# Case Study: A Minibinder for the Parcubacteria DUF5615 Domain-Containing Protein

The target is the DUF5615 domain-containing protein from a Parcubacteria group bacterium.

Target sequence: MIAIIDEDLPRKLGGSLKKLGWGIKDVRDFGLGGKPDKEIISFAKECKAVLFSSDKDFANISKYPPKDYYGIVILDFPNEVSTDFIMEETERDLVKISPEDFKGNLIIIEPGKIRIRK

Starting minibinder sequence: QEEREIELPPEEQIVLRMFLLIIRALKRIRELKKSGDSKFGEEFFEILEKQVELSEKLAKKLAKEFDLSDSDEFKFAEKEFEKLKKKLDQ

Structure prediction before any mutation:
Amino acid sequence: MIAIIDEDLPRKLGGSLKKLGWGIKDVRDFGLGGKPDKEIISFAKECKAVLFSSDKDFANISKYPPKDYYGIVILDFPNEVSTDFIMEETERDLVKISPEDFKGNLIIIEPGKIRIRK
Amino acid sequence: QEEREIELPPEEQIVLRMFLLIIRALKRIRELKKSGDSKFGEEFFEILEKQVELSEKLAKKLAKEFDLSDSDEFKFAEKEFEKLKKKLDQ
Repeated sequence: MIAIIDEDLPRKLGGSLKKLGWGIKDVRDFGLGGKPDKEIISFAKECKAVLFSSDKDFANISKYPPKDYYGIVILDFPNEVSTDFIMEETERDLVKISPEDFKGNLIIIEPGKIRIRK
Repeated sequence: QEEREIELPPEEQIVLRMFLLIIRALKRIRELKKSGDSKFGEEFFEILEKQVELSEKLAKKLAKEFDLSDSDEFKFAEKEFEKLKKKLDQ
């Protein structure tokens, strides 16, 4: 599976996902830093990849219907938590999600909770 | 739209949420101190900091009562809180 890492997430998250077997494409390495959300998610669709972001605009199902994409994962953590907390919690949560649950779905990861919308 | 949830056990969620709230409160207190707003005297901050300390003690007592010492989520939440508490003292 391929993960697109949006610029609002720590680069180190890619390393954590690699340990889980993900291919990583960080938008900052593809000249997409600072681009509108539409361009970021279109890149993920073109790559047939799961988008990872903390931008809740991607959770707007009217704007970005999950069925049109290969998976949208929103990391919804308080600004006060560390990068290490985000990485460790995301890693633990991703192993609880079946690979089949990404495509066509919106997944919201919160502290202690995973929501999967189809 | 169908939605499915995967959650921590209720006991772990309670303690985790308490630590997250305390973390937010600590950061907020620090921001108010830095703002220099004359509306908030030294006594005001002393009361707030004491309330955070009491909330920390309660969260640790509940974690012990619920036998959460082996929970990875609790260990990371406690570690995160200790990092922020050290930063607040700087």

A computer model predicted the complexes and scored their interfaces, so the structures and binding changes below are computed, not measured.

## 1. Glu7→Ile and Ile23→His

The first mutant combined Glu7→Ile, in the binder's first strand, with Ile23→His, in its first helix. The parent sequence had no reliable modelled pose, so the contacts of the old residues were unknown. Binding after the two changes was predicted to be weaker, and the parent sequence was kept. The mutant had no reliable pose either, so contacts cannot explain the result.

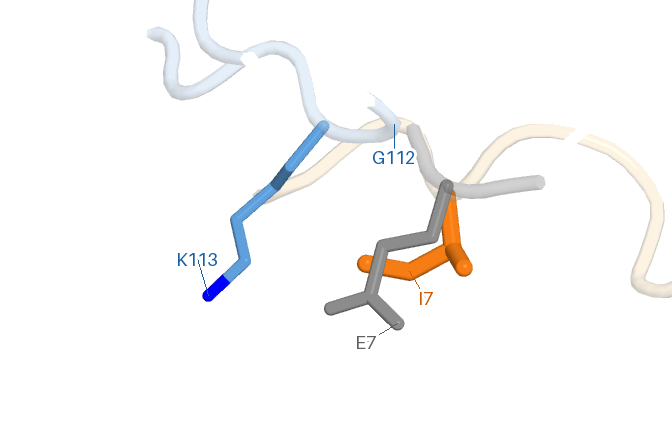
Close-up of the binder's Glu7→Ile change, with the old side chain in gray, the new one in orange, and target residues Gly112 and Lys113 in blue. Only one of the repeated predictions is pictured each time, with dashes for its possible hydrogen bonds; the text counts only contacts that most of the models share.

## 2. Glu7→Asp and Phe76→Trp

This mutant shortened the acid at position 7 and enlarged the aromatic side chain at position 76, in the binder's third helix. Neither old residue had a known contact. The variant's predicted grip on the target was looser than before, and neither change was carried forward. Again no trustworthy pose emerged, leaving the cause open.

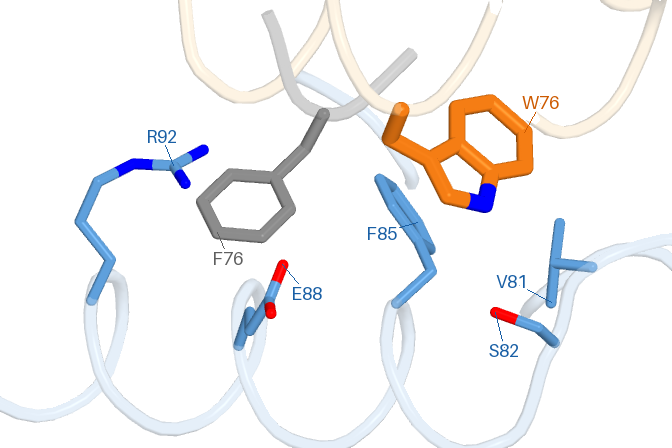
Close-up of the binder's Phe76→Trp change, with target residues Val81, Ser82, Phe85, Glu88 and Arg92.

## 3. Glu7→Lys and Leu16→Ile

Here Glu7→Lys reversed a charge in the first strand, while Leu16→Ile exchanged one oily side chain for another of equal size in the first helix. The parent sequence still offered no contacts to compare. When the pair was scored, the verdict was a predicted loss, and both changes were dropped. The charge reversal is a possible cause, but no dependable pose was available to test that idea.

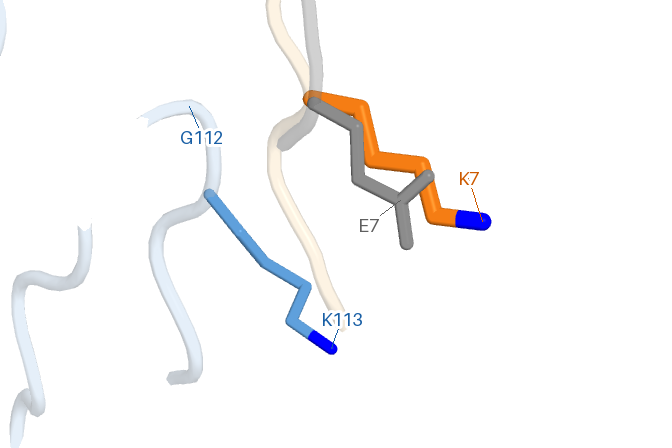
Close-up of the binder's Glu7→Lys change, with target residues Gly112 and Lys113.

## 4. Leu20→His and Phe76→Gln

Both changes replaced an oily side chain with a polar one, at position 20 in the first helix and position 76 in the third. What the old residues touched was unresolved. The mutant's grip on the target was predicted to loosen, and the parent sequence stood. Lost oily surface at position 20 may have contributed, though the model gave no firm pose to confirm it.

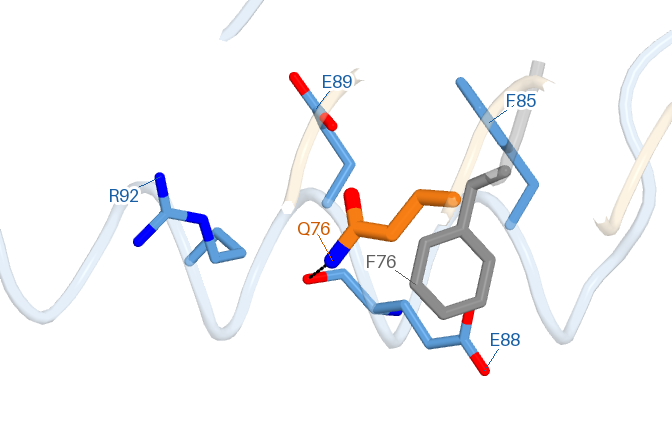
Close-up of the binder's Phe76→Gln change, with target residues Phe85, Glu88, Glu89 and Arg92.

## 5. Arg4→Phe and Arg24→Leu

This mutant lost two positive charges, one in the first strand and one in the first helix. The parent sequence's contacts remained undefined. Given these changes, the binder would be expected to bind the target worse, so neither was kept. Loss of the charge at position 24 is one possible reason, but without a settled pose it remains a guess.

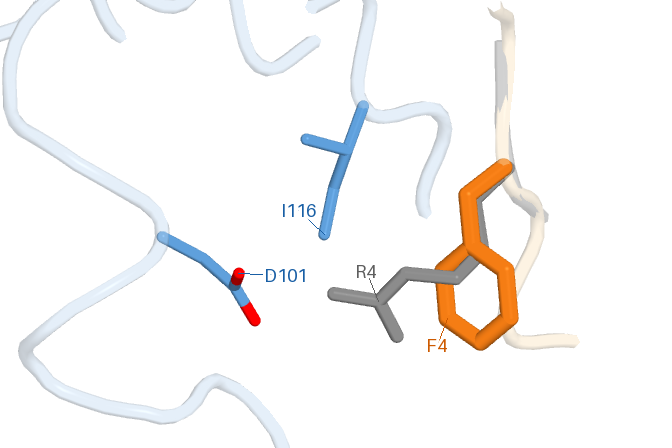
Close-up of the binder's Arg4→Phe change, with target residues Asp101 and Ile116.

## 6. Glu5→Val and Phe45→Leu

Glu5→Val put a small oily side chain in place of an acid in the first strand, and Phe45→Leu trimmed an aromatic one in the second helix. Neither old residue had a defined contact. Bearing both substitutions, the binder was predicted to bind the target more strongly, and the pair entered the parent sequence. The complex now had a usable modelled pose, in which Val5 lay against the target's Lys113 while Leu45 made no lasting contact. Val5 may therefore have helped, but the two changes were not separated.

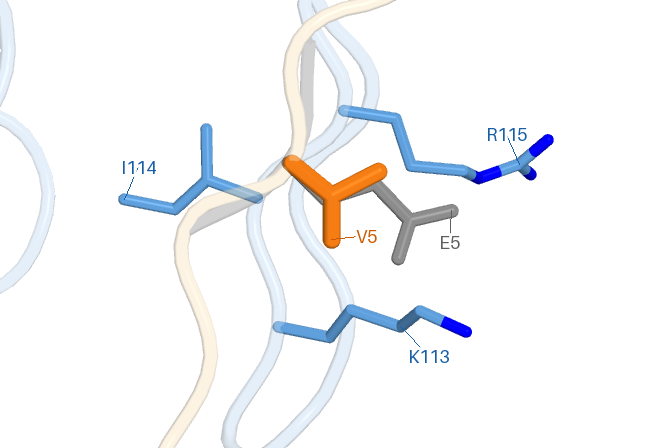
Close-up of the binder's Glu5→Val change, with target residues Lys113, Ile114 and Arg115.

## 7. Glu2→Phe and Glu3→Lys

Both changes fell in the first strand. In the parent sequence, Glu2 made a backbone-to-backbone hydrogen bond with the target's Lys118, while Glu3 packed against Arg115 and Arg117 and formed a salt bridge with Arg117. Binding after the two changes was predicted to be weaker, and they were discarded. The pose became unreliable. Lysine at position 3 would probably repel the arginines that glutamate had attracted.

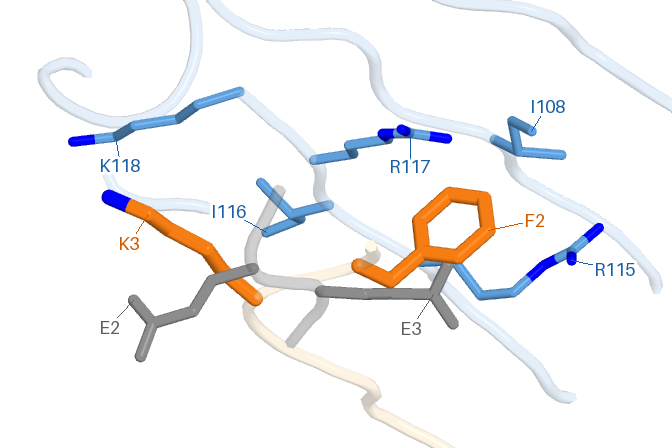
Close-up of the binder's Glu3→Lys and Glu2→Phe changes, with target residues Ile108, Arg115, Ile116, Arg117 and Lys118.

## 8. Lys27→Arg, Asp72→Glu and Glu80→Pro

In the parent sequence, Lys27 in the first helix packed on the target's Glu80 and hydrogen-bonded to its backbone. In the third helix, Asp72 packed on the target's Arg92, and the binder's own Glu80 packed on Ser82 and hydrogen-bonded to both its side chain and its backbone. The mutant's predicted grip was far looser than before, and the parent sequence was retained. No dependable pose remained. Proline cannot supply the side-chain hydrogen bonds that glutamate made, a likely part of the loss.

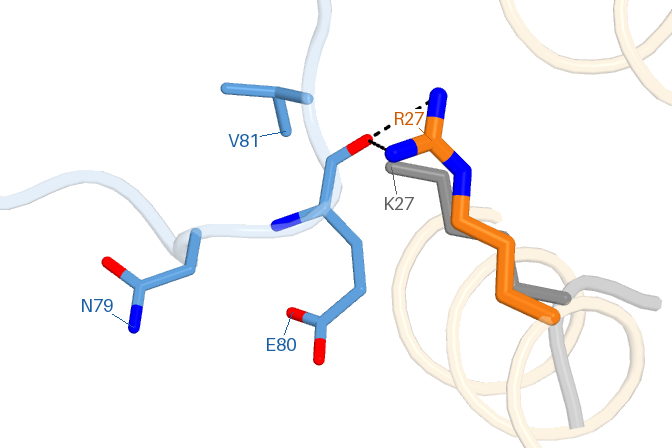
Close-up of the binder's Lys27→Arg change, with target residues Asn79, Glu80 and Val81.

## 9. Asp72→Pro, Glu73→Ser, Phe76→Gly and Glu80→Asp

All four changes lay in the third helix. Asp72 packed on the target's Arg92. Glu73 formed salt bridges with Arg92 and Lys96 but sat near the like-charged Glu89. Phe76 packed on Glu88 and Arg92, and the binder's Glu80 held Ser82. Scoring the set gave a predicted gain, and all four were kept. Pro72 still packed on Arg92, Ser73 hydrogen-bonded to Glu89, Gly76 only grazed Phe85, and Asp80 preserved every contact with Ser82. Relief of the repulsion near Glu89 may have helped, but no single change can be credited.

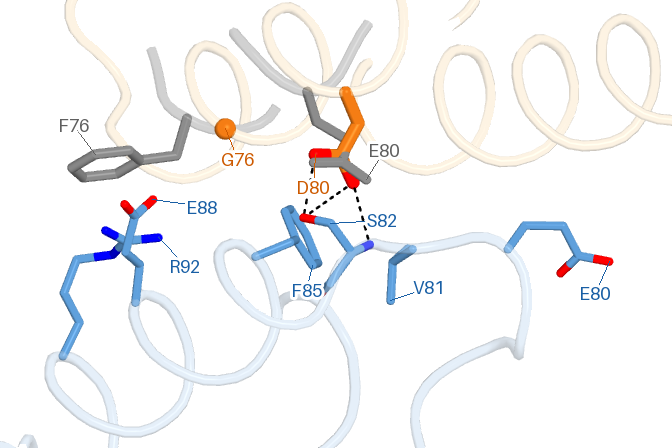
Close-up of the binder's Glu80→Asp and Phe76→Gly changes, with target residues Glu80, Val81, Ser82, Phe85, Glu88 and Arg92.

## 10. Arg4→Val and Lys79→Arg

In the first strand, Arg4 formed a salt bridge with the target's Asp101, packed on Ile116 and shared a backbone hydrogen bond with it, but lay close to the like-charged Lys118. Lys79, in the third helix, made only slight contact with Glu88. The mutant's grip was predicted to tighten, and both changes were adopted. Val4 kept the backbone bond, and Arg79 gained a salt bridge with Glu88. That new charge pairing, together with less repulsion near Lys118, plausibly outweighed the lost bridge to Asp101.

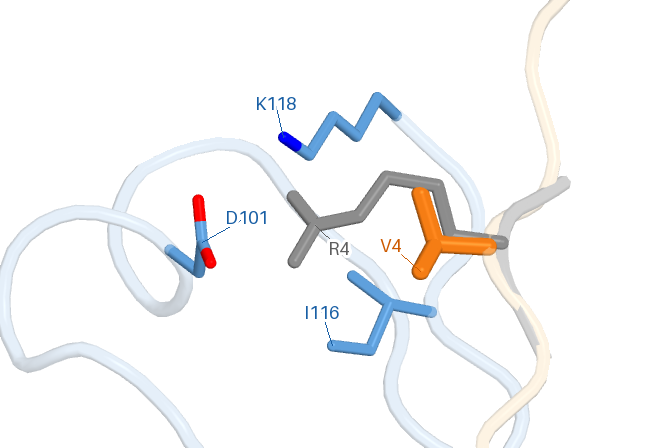
Close-up of the binder's Arg4→Val change, with target residues Asp101, Ile116 and Lys118.

## 11. Glu2→Asp, Glu3→Tyr and Arg79→Phe

Glu2 shared a backbone hydrogen bond with the target's Lys118, Glu3 packed on Arg115 and Arg117 and bridged to Arg117, and Arg79 formed a salt bridge with Glu88. Given all three changes, the binder would be expected to bind the target much worse, and none was retained. The pose was no longer dependable. Two of the changes removed a charge that had been paired with the target, which probably contributed.

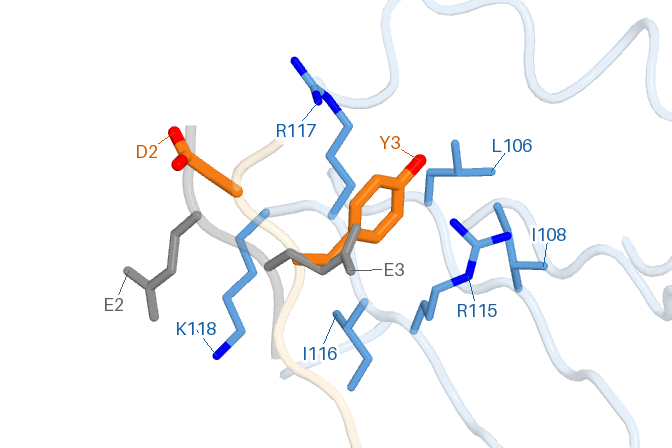
Close-up of the binder's Glu3→Tyr and Glu2→Asp changes, with target residues Leu106, Ile108, Arg115, Ile116, Arg117 and Lys118.

## 12. Glu2→Phe and Glu3→Tyr

This mutant left Arg79 alone and altered only the strand, where Glu2 paired with the target's Lys118 through the backbone and Glu3 engaged Arg115 and Arg117. Bearing these substitutions, the binder was predicted to bind the target far less strongly, and the parent sequence was kept. This time the pose held. Phe2 packed broadly on Leu106, Ile108, Arg115, Ile116 and Arg117, and Tyr3 packed on Lys118. Backbone pairing shifted, however: Tyr3 replaced Val4 as the partner of Ile116, and Val5 moved from Lys113 to Ile114 and Ile116. Added aromatic contact probably did not repay the lost Glu3–Arg117 salt bridge.

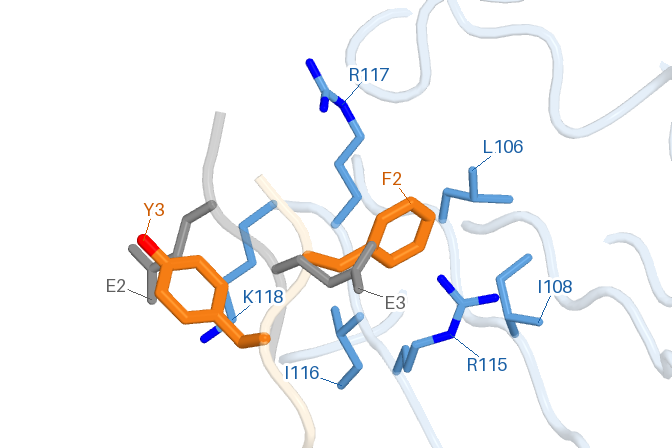
Close-up of the binder's Glu2→Phe and Glu3→Tyr changes, with the old binder laid onto the new pose and target residues Leu106, Ile108, Arg115, Ile116, Arg117 and Lys118.

## 13. Arg24→Glu, Arg79→Tyr and Asp80→Gly

The three old residues all made polar contacts: Arg24 a salt bridge with the target's Glu80, Arg79 another with Glu88, and Asp80 hydrogen bonds to Ser82. Binding after the changes was predicted to be much weaker, and all were rejected. No reliable pose survived. Glutamate at position 24 would place like charges together, and the other two changes removed polar groups in use, so the loss was probably shared.

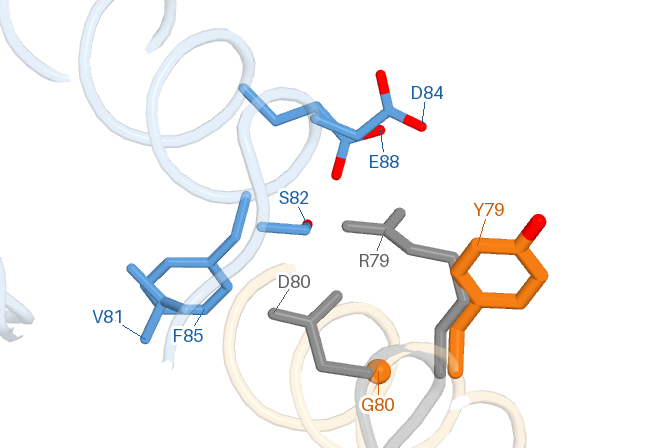
Close-up of the binder's Arg79→Tyr and Asp80→Gly changes, with the variant laid onto the earlier design's pose and target residues Val81, Ser82, Asp84, Phe85 and Glu88.

## 14. Glu7→Asp, Leu20→Thr and Ile23→Leu

Glu7 packed on the target's Lys113, Leu20 on Pro111 and Ile23 on Glu80. The mutant's predicted grip was far looser than before, and the parent sequence stood. The pose was lost. Threonine is smaller and more polar than leucine, so weaker packing on Pro111 is a reasonable suspect, though the three changes were not tested apart.

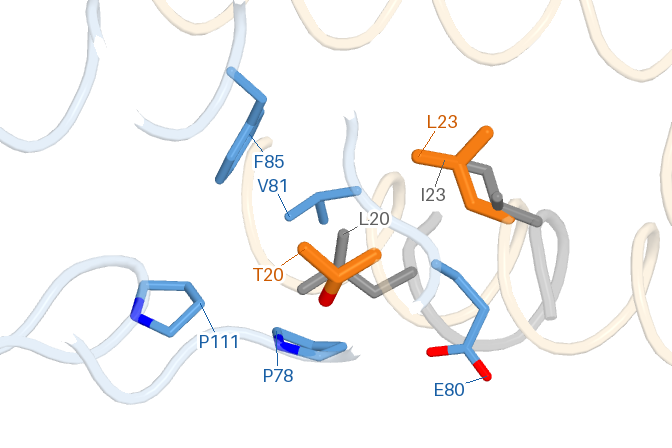
Close-up of the binder's Leu20→Thr and Ile23→Leu changes, with target residues Pro78, Glu80, Val81, Phe85 and Pro111.

## 15. Leu8→Lys and Ala77→Val

Leu8, in the loop after the first strand, packed on the target's Gly112 and shared a backbone hydrogen bond with it. Ala77, in the third helix, lightly touched Phe85. Scoring the pair gave a neutral verdict, with predicted binding about the same, and the parent sequence was left as it was. Lys8 kept both contacts but came near the like-charged Lys96, while Val77 packed more fully on Phe85. These small effects may have cancelled.

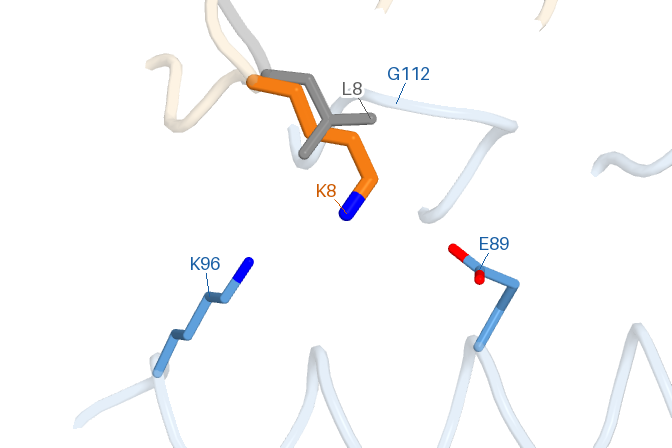
Close-up of the binder's Leu8→Lys change, with target residues Glu89, Lys96 and Gly112.

## 16. Gln13→Asn and Pro72→Arg

Gln13, in the first helix, brushed the target's Gly112, and Pro72 packed on Arg92. The mutant's grip was predicted to loosen greatly, and neither change was kept. Asn13 had no lasting contact and Arg72 retained only a faint one with Arg92. Repulsion between the two arginines is a likely contributor.

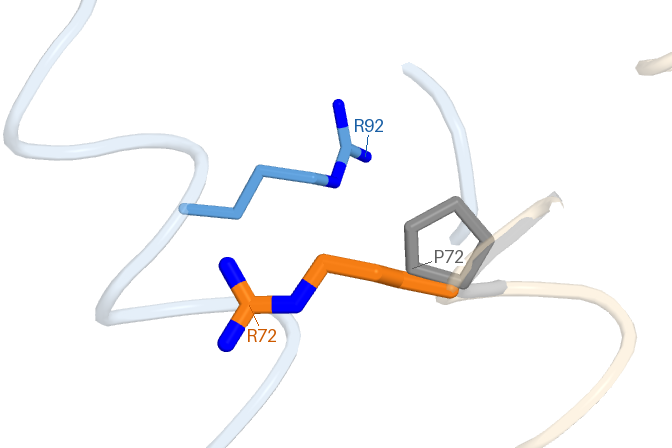
Close-up of the binder's Pro72→Arg change, with target residue Arg92.

## 17. Gln1→His, Ala25→Gln and Glu42→Pro

Gln1, at the binder's start, barely met the target's Lys118. Ala25 and Glu42, in the first and second helices, had no lasting contact. Given these changes, the binder would be expected to bind the target better, and all three were carried forward. His1 packed on Arg117 and hydrogen-bonded to it, although Glu3 lost its own packing there. The new hydrogen bond may explain the gain; positions 25 and 42 still touched nothing steadily.

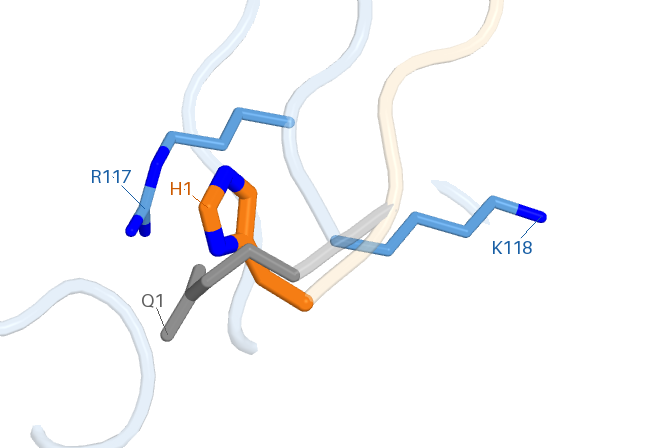
Close-up of the binder's Gln1→His change, with target residues Arg117 and Lys118.

## 18. Arg17→Asp and Ile23→Asn

Both changes were in the first helix, where Arg17 had no steady contact and Ile23 packed on the target's Glu80. Bearing them, the binder was predicted to bind the target more strongly, and both were kept. Asn23 scarcely met Glu80, and Asp17 touched nothing steadily, but the unchanged Gln13 gained a hydrogen bond to the backbone of Pro111. That bond may have helped; how the changes produced it is unclear.

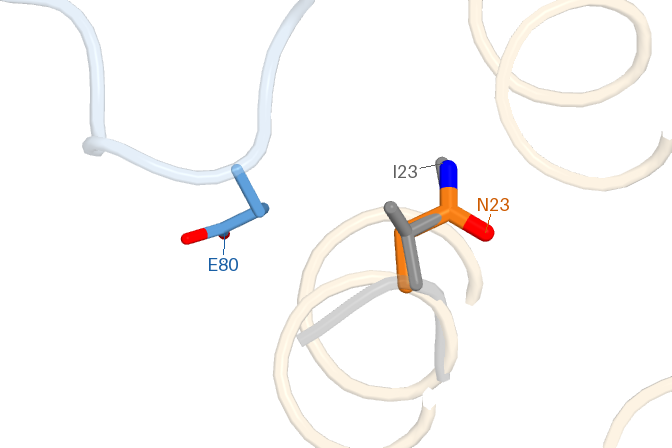
Close-up of the binder's Ile23→Asn change, with target residue Glu80.

## The Final Sequence

This last mutant was the best overall, with predicted binding far stronger than the starting design's and a confidently modelled interface.

Final binder sequence: HEEVVIELPPEEQIVLDMFLLINRQLKRIRELKKSGDSKFGPEFLEILEKQVELSEKLAKKLAKEFDLSDSPSFKGAERDFEKLKKKLDQ

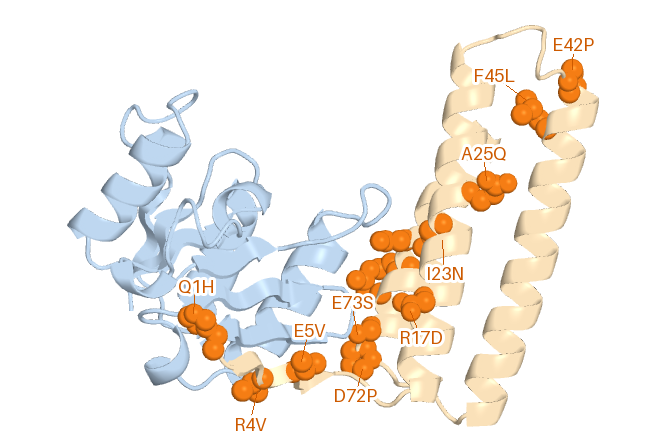
The whole final complex, with the target in pale blue, the binder in pale orange, and side chains that differ from the start shown as orange spheres.

## What This Target Wants from a Binder

The predictions favor a binder strand paired with target residues 113–118, where the backbones of Glu2, Val4 and Ile6 bonded to Lys118, Ile116 and Ile114. This stretch is rich in positive charge. It appeared to suit acids at positions 3 and 7 and small oily side chains at 4 and 5; every replacement tried at 3 or 7 accompanied a loss. Large aromatics at 2 and 3 together are best avoided.

On the first helix, the predictions favor an oily residue at 20, against Pro111, and a positive one at 24, against the target's Glu80. Position 23 tolerated asparagine.

On the third helix, they favor arginine at 79 for Glu88 and an acid at 80 for Ser82. Proline served at 72, where arginine would face Arg92, and serine at 73 avoided placing an acid beside Glu89. A large aromatic at 76 was not required.

Most changes were tested in groups, so these preferences are better founded for the whole pattern than for any one residue.